A surface that mixes hydrophobic side chains with acidic ones poses a chemical problem: a binder has to cover the former without stranding the latter away from water or a polar partner. The site considered here, on a bacterial Knr4/Smi1-like domain-containing protein, was such a surface, and the binder was an antibody Fv. Every structure and every verdict on binding came from prediction, not measurement.

Target sequence: MIIQNEFNLYPSNMLPERFCYPEKYVRISNDTSLIPYIQPHNFHWWFENYGTEGAEVAYIFRNSILPDLNLIPFASNGEWEAYFDGNDVTGNSRVIVINLDNIENHEFFNSFEDWLELAIKDTW

Starting heavy-chain (HC) and light-chain (LC) variable domains: VH: QVQLQQSGPRLVRPSQTLSLTCAISGDSVNSAVAAWSWIRQSPSRGLEWLGRTYYFNEWINDYAVSVKSRITVNPDTSRNQFTLQLNSVTPEDTALYYCARNPLLSIGQYFKYWGQGTLVTVSS VL: QSALTQPASVSGSPGQSITISCTGTSSDVVNLDYVTWYQQHPDKAPKVLLYYKGRRYSGVSSRFSGSKSGNTASLTISGLQAEDQADYHCSSDLNFSEWVFGGGTKLTVL

Co-folded model of the target and the binder:
């Protein structure tokens, strides 16, 4: 599997005023080798990379499903999209994962780390 | 599971309008995260994307330049389907027509769900 | 306006590797990072193989890989098998509002 080396975060003027990205997510954005993965599993998620066409599309459509949460897209895996809760003020947002082939089904994780733990096990 | 079921006539005379219908199950035509496309395939031109419809604040249509003057794609929320109308057909419009769904998403606006295909012959 | 160009046919023997090219006119028109590859067996709709930057779709064999160089994206199939005999299509979207497909490549496994 091809792994990103680094990616750009959305700039602060595109984020809700009091929102801060989780610290580990920021560190990973500068060095994706920090992602611990467990063989034989591969890391299938692709992190949104600001400045690309894809990150722009994800941003435009970010609030189509759960608008009250002011979602911030951060990763995708095929039909699955992962978002931070833009209303977070703690600095370690919960994560919402949505299947865009069945939008009525979505999952919540208490933190980026909780989501990452399952993502490295290839559970999606 | 998203499924797409096509219907419509298989023989159309030159200068008439080609009309096909695609019924959707497992999703809604007004989904906030999907677009609904028509794609055709012929031995001489291969696969050709023709156009799509989707809902984002309003119904939006995008059409391929090659058919833009002749094509209309319409949603029907009451029947959960969408239609293709291609006006003024010629024998060059003879092709296998597919409807397809693409997600309105970041890194892979690919067509995973396709209808069964309808071979339309344009002939006297 | 130029589209994506593919060779009409390629062939190989079982166990060999083959490469199918998909050449665009320029990165200003087609962004090769967004090239999607499809496999199509007779009488069936295309199935996604690779998407964004050559990532394999879920369940696709690691024998399928993608790359790009200059203005050409490439699909490589290693360890050819009889079931790989199919048509292969590349596509890219234009500003997320229009799609273009290559002409398709028929792969024959000898």
């Amino acid at each position: 599997m091809i792994i990103q080396n680094e990616f750009n975060l959305y700039p602060s003027n595109m984020l809700p005023e009091r929102f801060c990205y989780p610290e580990k997510y920021v560190r990973i954005s500068n060095d994706t080798s920090l992602i611990p993965y467990i063989q034989p599993h591969n890391f299938h998620w692709w992190f949104e990379n600001y400045g690309t066409e894809g990150a722009e599309v994800a941003y435009i459509f970010r609030n189509s499903i759960l608008p009250d949460l002011n979602l911030i897209p951060f990763a995708s895996n095929g039909e699955w999209e992962a978002y931070f809760d833009g209303n977070d003020v703690t600095g370690n947002s919960r994560v919402i994962v949505i299947n865009l082939d069945n939008i009525e089904n979505h999952e919540f994780f208490n933190s980026f780390e909780d989501w990452l733990e399952l993502a490295i096990k290839d559970t999606w | 599971q998203v499924q797409l079921q096509q219907s419509g006539p298989r023989l159309v005379r030159p200068s008439q309008t080609l009309s096909l219908t695609c019924a959707i199950s497992g999703d809604s035509v007004n989904s906030a995260v999907a677009a609904w496309s028509w794609i055709r395939q012929s031995p001489s031109r291969g696969l050709e994307w023709l156009g799509r419809t989707y809902y984002f604040n309003e119904w939006i249509n995008d059409y391929a330049v090659s058919v833009k003057s002749r094509i209309t794609v319409n949603p029907d929320t009451s029947r959960n389907q969408f239609t293709l109308q291609l006006n003024s057909v010629t024998p060059e419009d003879t092709a296998l027509y597919y409807c397809a769904r693409n997600p309105l998403l970041s890194i892979g606006q690919y067509f995973k769900y396709w209808g069964q295909g309808t071979l339309v012959t344009v002939s006297s | 306006q130029s589209a994506l160009t593919q060779p009409a046919s390629v062939s190989g023997s079982p166990g060999q590797s083959i490469t199918i090219s998909c050449t665009g006119t320029s990165s200003d028109v087609v962004n090769l990072d967004y090239v999607t590859w499809y496999q199509q067996h007779p009488d069936k709709a295309p199935k996604v193989l690779l998407y964004y930057k050559g990532r394999r779709y879920s369940g696709v064999s690691s024998r399928f890989s993608g790359s790009k160089s200059g203005n050409t994206a490439s699909l490589t199939i290693s360890g050819l098998q009889a079931e790989d005999q199919a048509d292969y299509h590349c596509s890219s979207d234009l500003n997320f509002s229009e799609w273009v497909f290559g002409g398709g490549t028929k792969l024959t496994v000898l």

Numbering ran sequentially along each chain, not by an antibody scheme. Each variant was built on and compared with the baseline, the best design up to that point.

## Variant 1: HC K112R

Engineered into the starting design, HC K112R greatly loosened predicted binding. Lys112, in CDR-H3, had formed a salt bridge with target Asp101. Arginine kept the charge, so its broader, longer side chain may have been the problem, but no reliable pose emerged to confirm this.

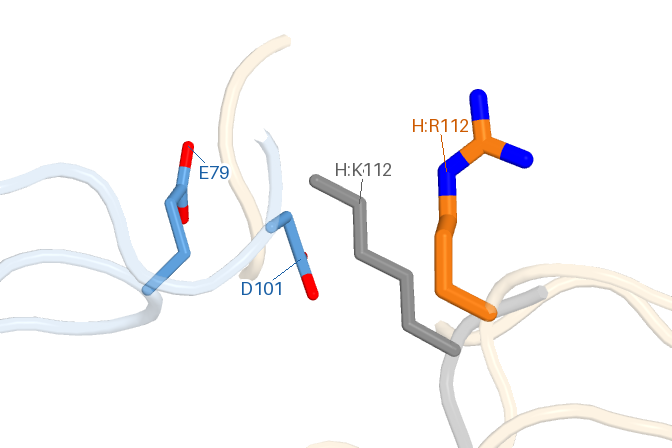
HC K112R near target Glu79 and Asp101, with the old side chain gray, the new one orange and target residues blue. Throughout, dashed lines are the polar contacts of just the one model drawn; the text counts only contacts that most of the models share.

## Variant 2: HC F56Y

HC F56Y was computed to be strongly unfavorable. In CDR-H2, Phe56 had rested against Ile60 and Phe61 on a target helix. The variant could not be placed with confidence, though a hydroxyl plausibly suited this hydrophobic patch poorly.

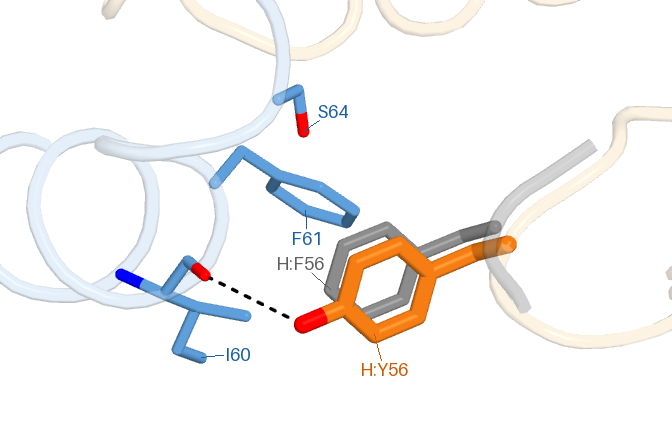
HC F56Y beside target Ile60, Phe61 and Ser64.

## Variant 3: LC F96L

In the modelled complex, LC F96L bound less favorably than the baseline. Phe96 of CDR-L3 had lain against target Glu53 and Val57, with its backbone hydrogen-bonded to Glu53. Leucine may have covered that surface less well than a flat ring, but its position was uncertain.

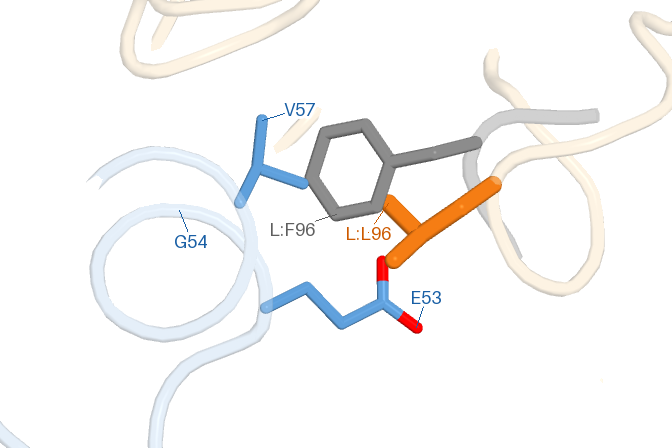
LC F96L with target Glu53, Gly54 and Val57.

## Variant 4: HC L104I and LC Y34S

With HC L104I and LC Y34S together, predicted affinity decreased sharply. HC Leu104 in CDR-H3 had touched target Phe61, while LC Tyr34 in CDR-L1 had hydrogen-bonded to the backbone of target Glu53 and Gly54. Isoleucine moved a branch closer to the main chain, and serine offered a hydroxyl with much less reach. No dependable structure resulted, and either substitution could have been responsible.

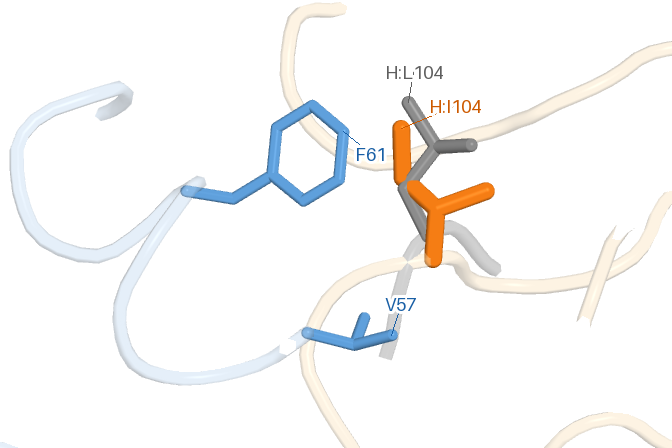
HC L104I near target Val57 and Phe61.

## Variant 5: HC Y110H

What HC Y110H did to predicted binding was weaken it. Tyr110 in CDR-H3 had only grazed target Gly78 and Glu79, and histidine made no persistent contact. So small a change in contacts did not explain the loss. The starting design remained the baseline.

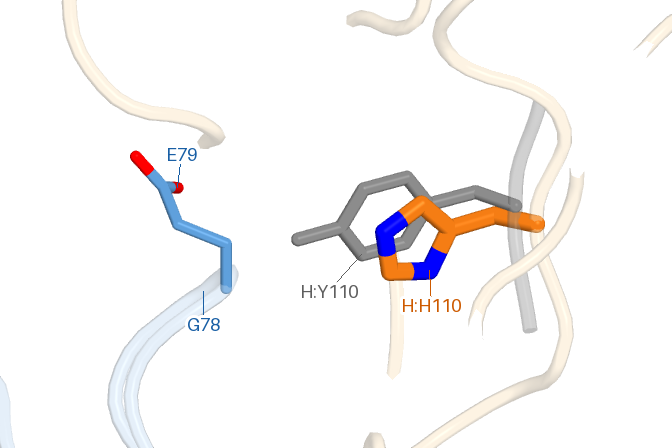
HC Y110H beside target Gly78 and Glu79.

## Variant 6: HC P103L

Once HC P103L was made, predicted recognition of the target improved greatly. Pro103 in CDR-H3 had made no lasting contact, whereas leucine reached target Glu79, Leu100 and Asp101. In exchange, HC Arg101 lost its hydrogen bond to the backbone of target Leu100, and HC Tyr113 stopped packing against Asp101. Filling unused space apparently outweighed those losses, and removing proline may also have freed the loop's backbone. This variant became the baseline.

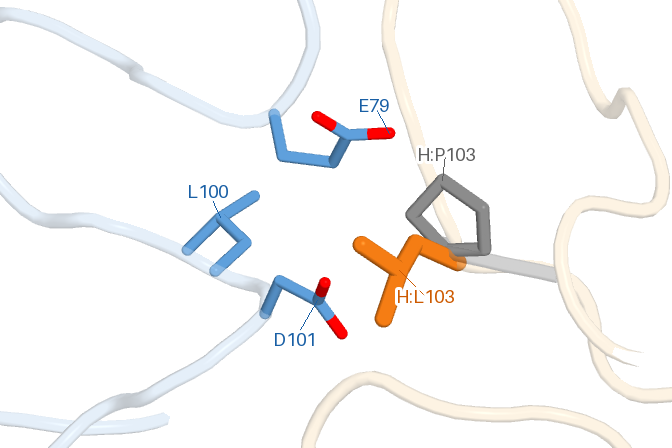
HC P103L with target Glu79, Leu100 and Asp101.

## Variant 7: HC R101Y and L104V

Introduced together, HC R101Y and L104V severely loosened modelled binding. Tyrosine removed the charge with which Arg101 of CDR-H3 had paired with target Asp101, and valine shortened the side chain that had met target Phe61. Both were plausible costs, but they could not be separated, and the bound arrangement was unresolved.

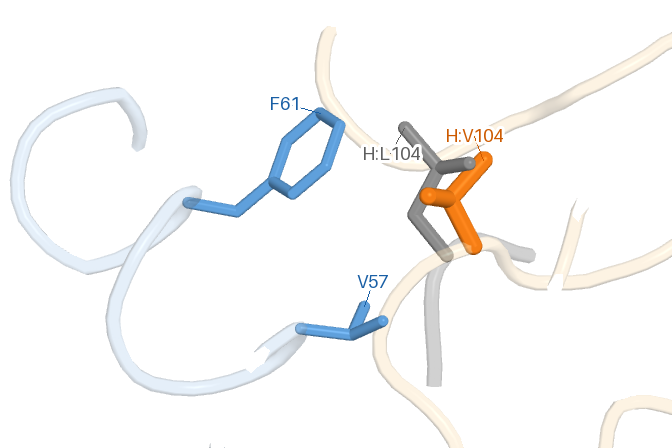
HC L104V near target Val57 and Phe61.

## Variant 8: HC L105F

HC L105F was predicted to be unfavorable. Leu105 in CDR-H3 had contacted target Leu100, and phenylalanine kept that contact while adding target Phe61. However, HC Leu103 lost contact with target Asp101, and HC Ile107 with target Gly78. In this version of the loop, the ring may have fitted only at its neighbors' expense.

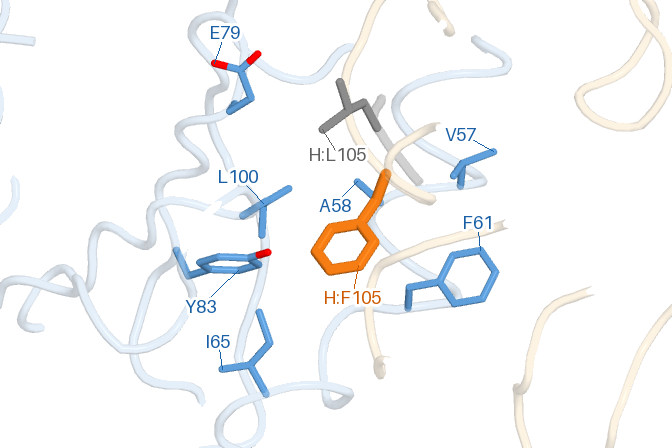
HC L105F among target residues including Val57, Phe61, Tyr83 and Leu100.

## Variant 9: HC L103V

In the computed complex, HC L103V bound far less favorably than the baseline. Valine still touched target Leu100 but no longer reached Glu79 or Asp101, and HC Tyr113 lost its hydrogen bond to Asp101. Taken with the proline comparison, this suggested that the position needed leucine's reach as well as its hydrophobicity.

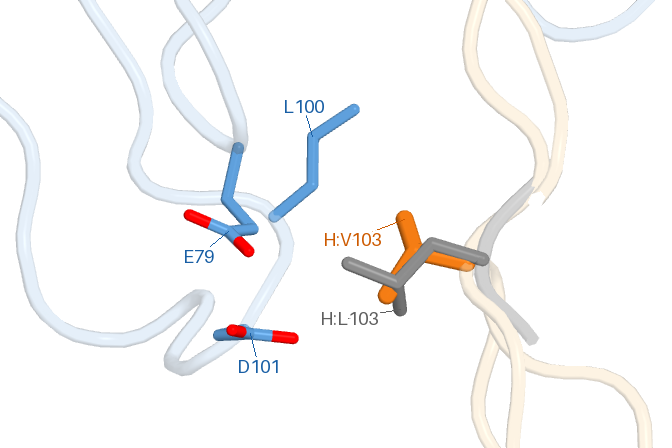
HC L103V with target Glu79, Leu100 and Asp101.

## Variant 10: HC F56D

The HC F56D variant's predicted affinity fell steeply. Aspartate stayed against target Phe61 but lost phenylalanine's contact with Ile60, and a charge is costly to shield from water. Like the tyrosine result, this pointed to a preference for a wholly nonpolar side chain.

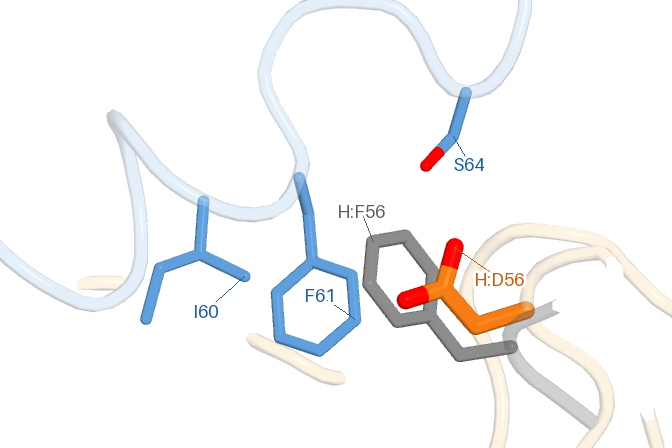
HC F56D beside target Ile60, Phe61 and Ser64.

## Variant 11: HC Y113H

The computed effect of HC Y113H was to weaken binding. Tyr113, at the end of CDR-H3, had hydrogen-bonded to target Asp101, which histidine only brushed, probably because it was too short. LC Tyr51 also lost its hydrogen bond to the backbone of target Gly78.

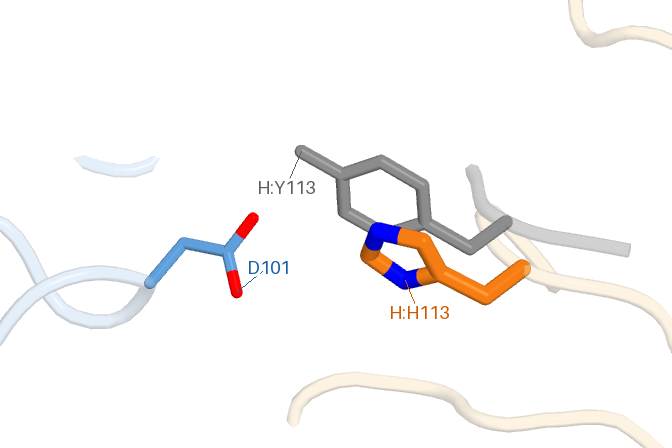
HC Y113H near target Asp101.

## Variant 12: HC Q109R

With HC Q109R in place, recognition was predicted to improve. Gln109 in CDR-H3 had scarcely met target Val57, whereas arginine lay against target Glu53 and formed a salt bridge with it. A long, positive side chain likely suited this acidic spot. Nearby, HC Leu105 gained contacts with target Glu79 and Glu81, while HC Ser106 lost a hydrogen bond to target Ser76. Q109R joined P103L in the baseline.

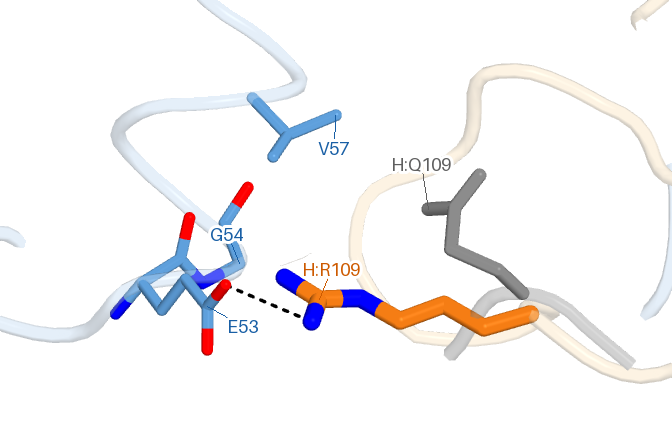
HC Q109R with target Glu53, Gly54 and Val57.

## Variant 13: HC S106G and I107S

Built into that baseline, HC S106G and I107S greatly loosened predicted binding. Within CDR-H3, glycine gave up Ser106's hydrogen bond to target Glu48, and serine gave up Ile107's packing against target Trp46. The new Ser107 did hydrogen-bond to target Ser76 and the Gly78 backbone. Such bonds must compete with water and may not have repaid the lost hydrophobic contact, although neither substitution was tested alone.

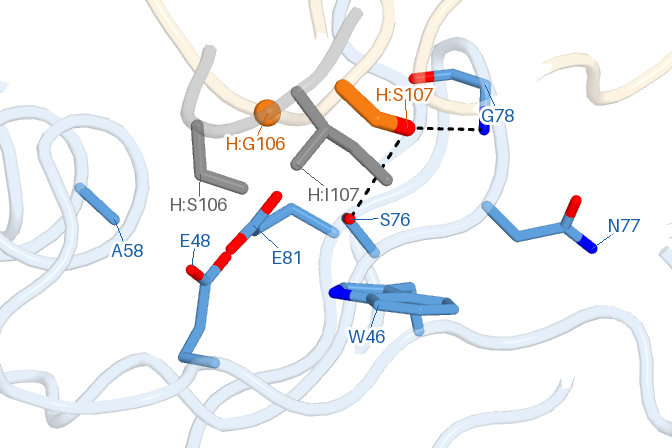
HC S106G and I107S near target residues including Trp46, Glu48, Ser76 and Gly78.

## Variant 14: HC L105F and S106G

The pairing of HC L105F and S106G was computed to be favorable, and both were carried forward. Phe105 kept leucine's contacts with target Glu81 and Leu100, lost Glu79, and added Val57 and Phe61. Gly106 again gave up the bond to target Glu48, but HC Ile107 gained a backbone hydrogen bond to target Ser76, and HC Arg101 recovered its bond to the Leu100 backbone. Losses included the packing of HC Tyr54 against target Phe61 and of HC Arg109 against target Glu53.

Since L105F alone had fared worse, glycine may have supplied the room or flexibility that the ring needed. Arg109 had also arrived in the meantime, so that explanation remained an inference.

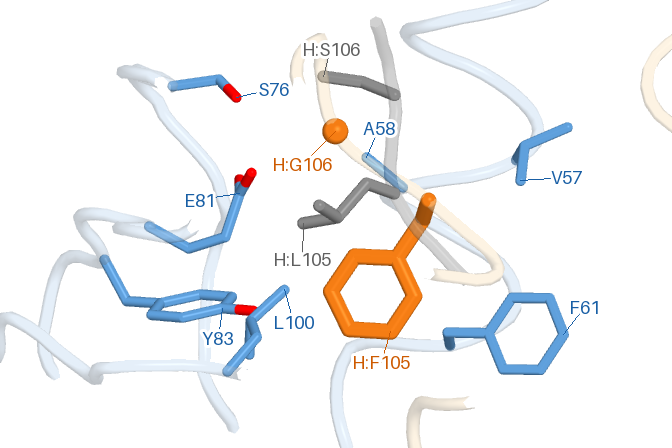
HC L105F and S106G among target residues including Val57, Phe61, Ser76, Glu81 and Leu100.

## Variant 15: HC I107A and LC Y51E

In the model, the variant carrying HC I107A and LC Y51E bound far less favorably than the baseline. Alanine touched target Ser76, Asn77 and Gly78 but fell short of Trp46. Glutamate, replacing a framework tyrosine, kept the hydrogen bond to the Gly78 backbone but lost the packing there, and it brought negative charge to an acidic region. Either change could have caused the decline.

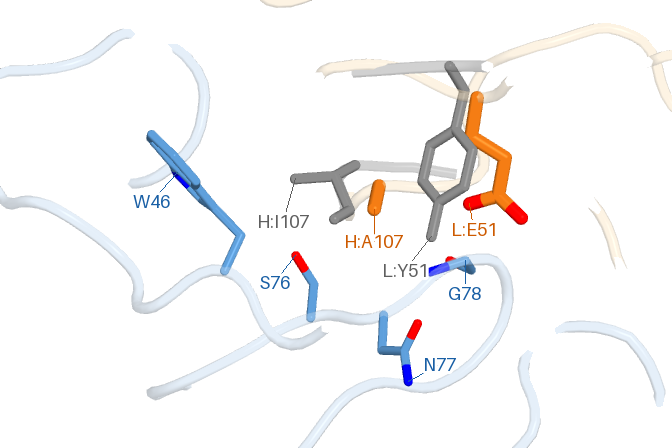
HC I107A and LC Y51E with target Trp46, Ser76, Asn77 and Gly78.

## The resulting design

The best design carried HC P103L, L105F, S106G and Q109R, all in CDR-H3. It was predicted to bind far better than the starting design, with a confidently modelled interface.

Final sequences: VH: QVQLQQSGPRLVRPSQTLSLTCAISGDSVNSAVAAWSWIRQSPSRGLEWLGRTYYFNEWINDYAVSVKSRITVNPDTSRNQFTLQLNSVTPEDTALYYCARNLLFGIGRYFKYWGQGTLVTVSS VL: QSALTQPASVSGSPGQSITISCTGTSSDVVNLDYVTWYQQHPDKAPKVLLYYKGRRYSGVSSRFSGSKSGNTASLTISGLQAEDQADYHCSSDLNFSEWVFGGGTKLTVL

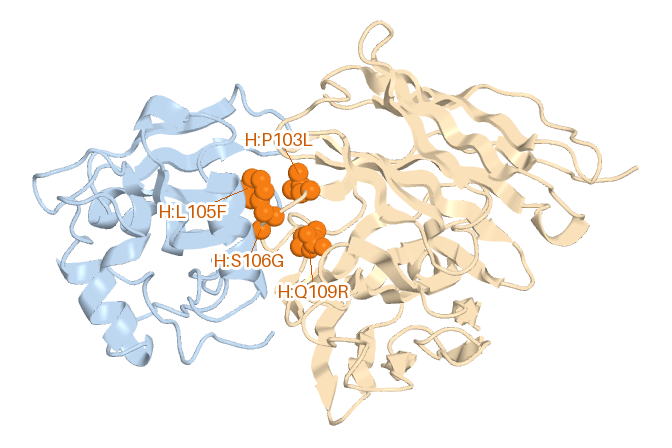
The whole final complex, with the target pale blue, the binder pale orange and side chains that differ from the start as orange spheres.

The predictions favored nonpolar side chains with enough reach: HC Phe56 against target Ile60 and Phe61, HC Leu103 against target Glu79 and Leu100, and LC Phe96 against target Glu53 and Val57. HC Phe105 was favored only in the loop that also held Gly106 and Arg109. HC Leu104 on target Phe61 and HC Ile107 on target Trp46 also seemed worth keeping, though that evidence came only from paired substitutions.

Around target Glu79 and Asp101, the predictions favored positive charges and tyrosine hydroxyls, supplied by HC Arg101, Lys112, Tyr110 and Tyr113. Arginine was also preferred at HC 109, although its salt bridge to target Glu53 was not evident in the final model. They argued against adding polarity at the hydrophobic helix patch, shortening the side chains that carried the packing, and assuming that a conservative exchange such as lysine to arginine would be harmless.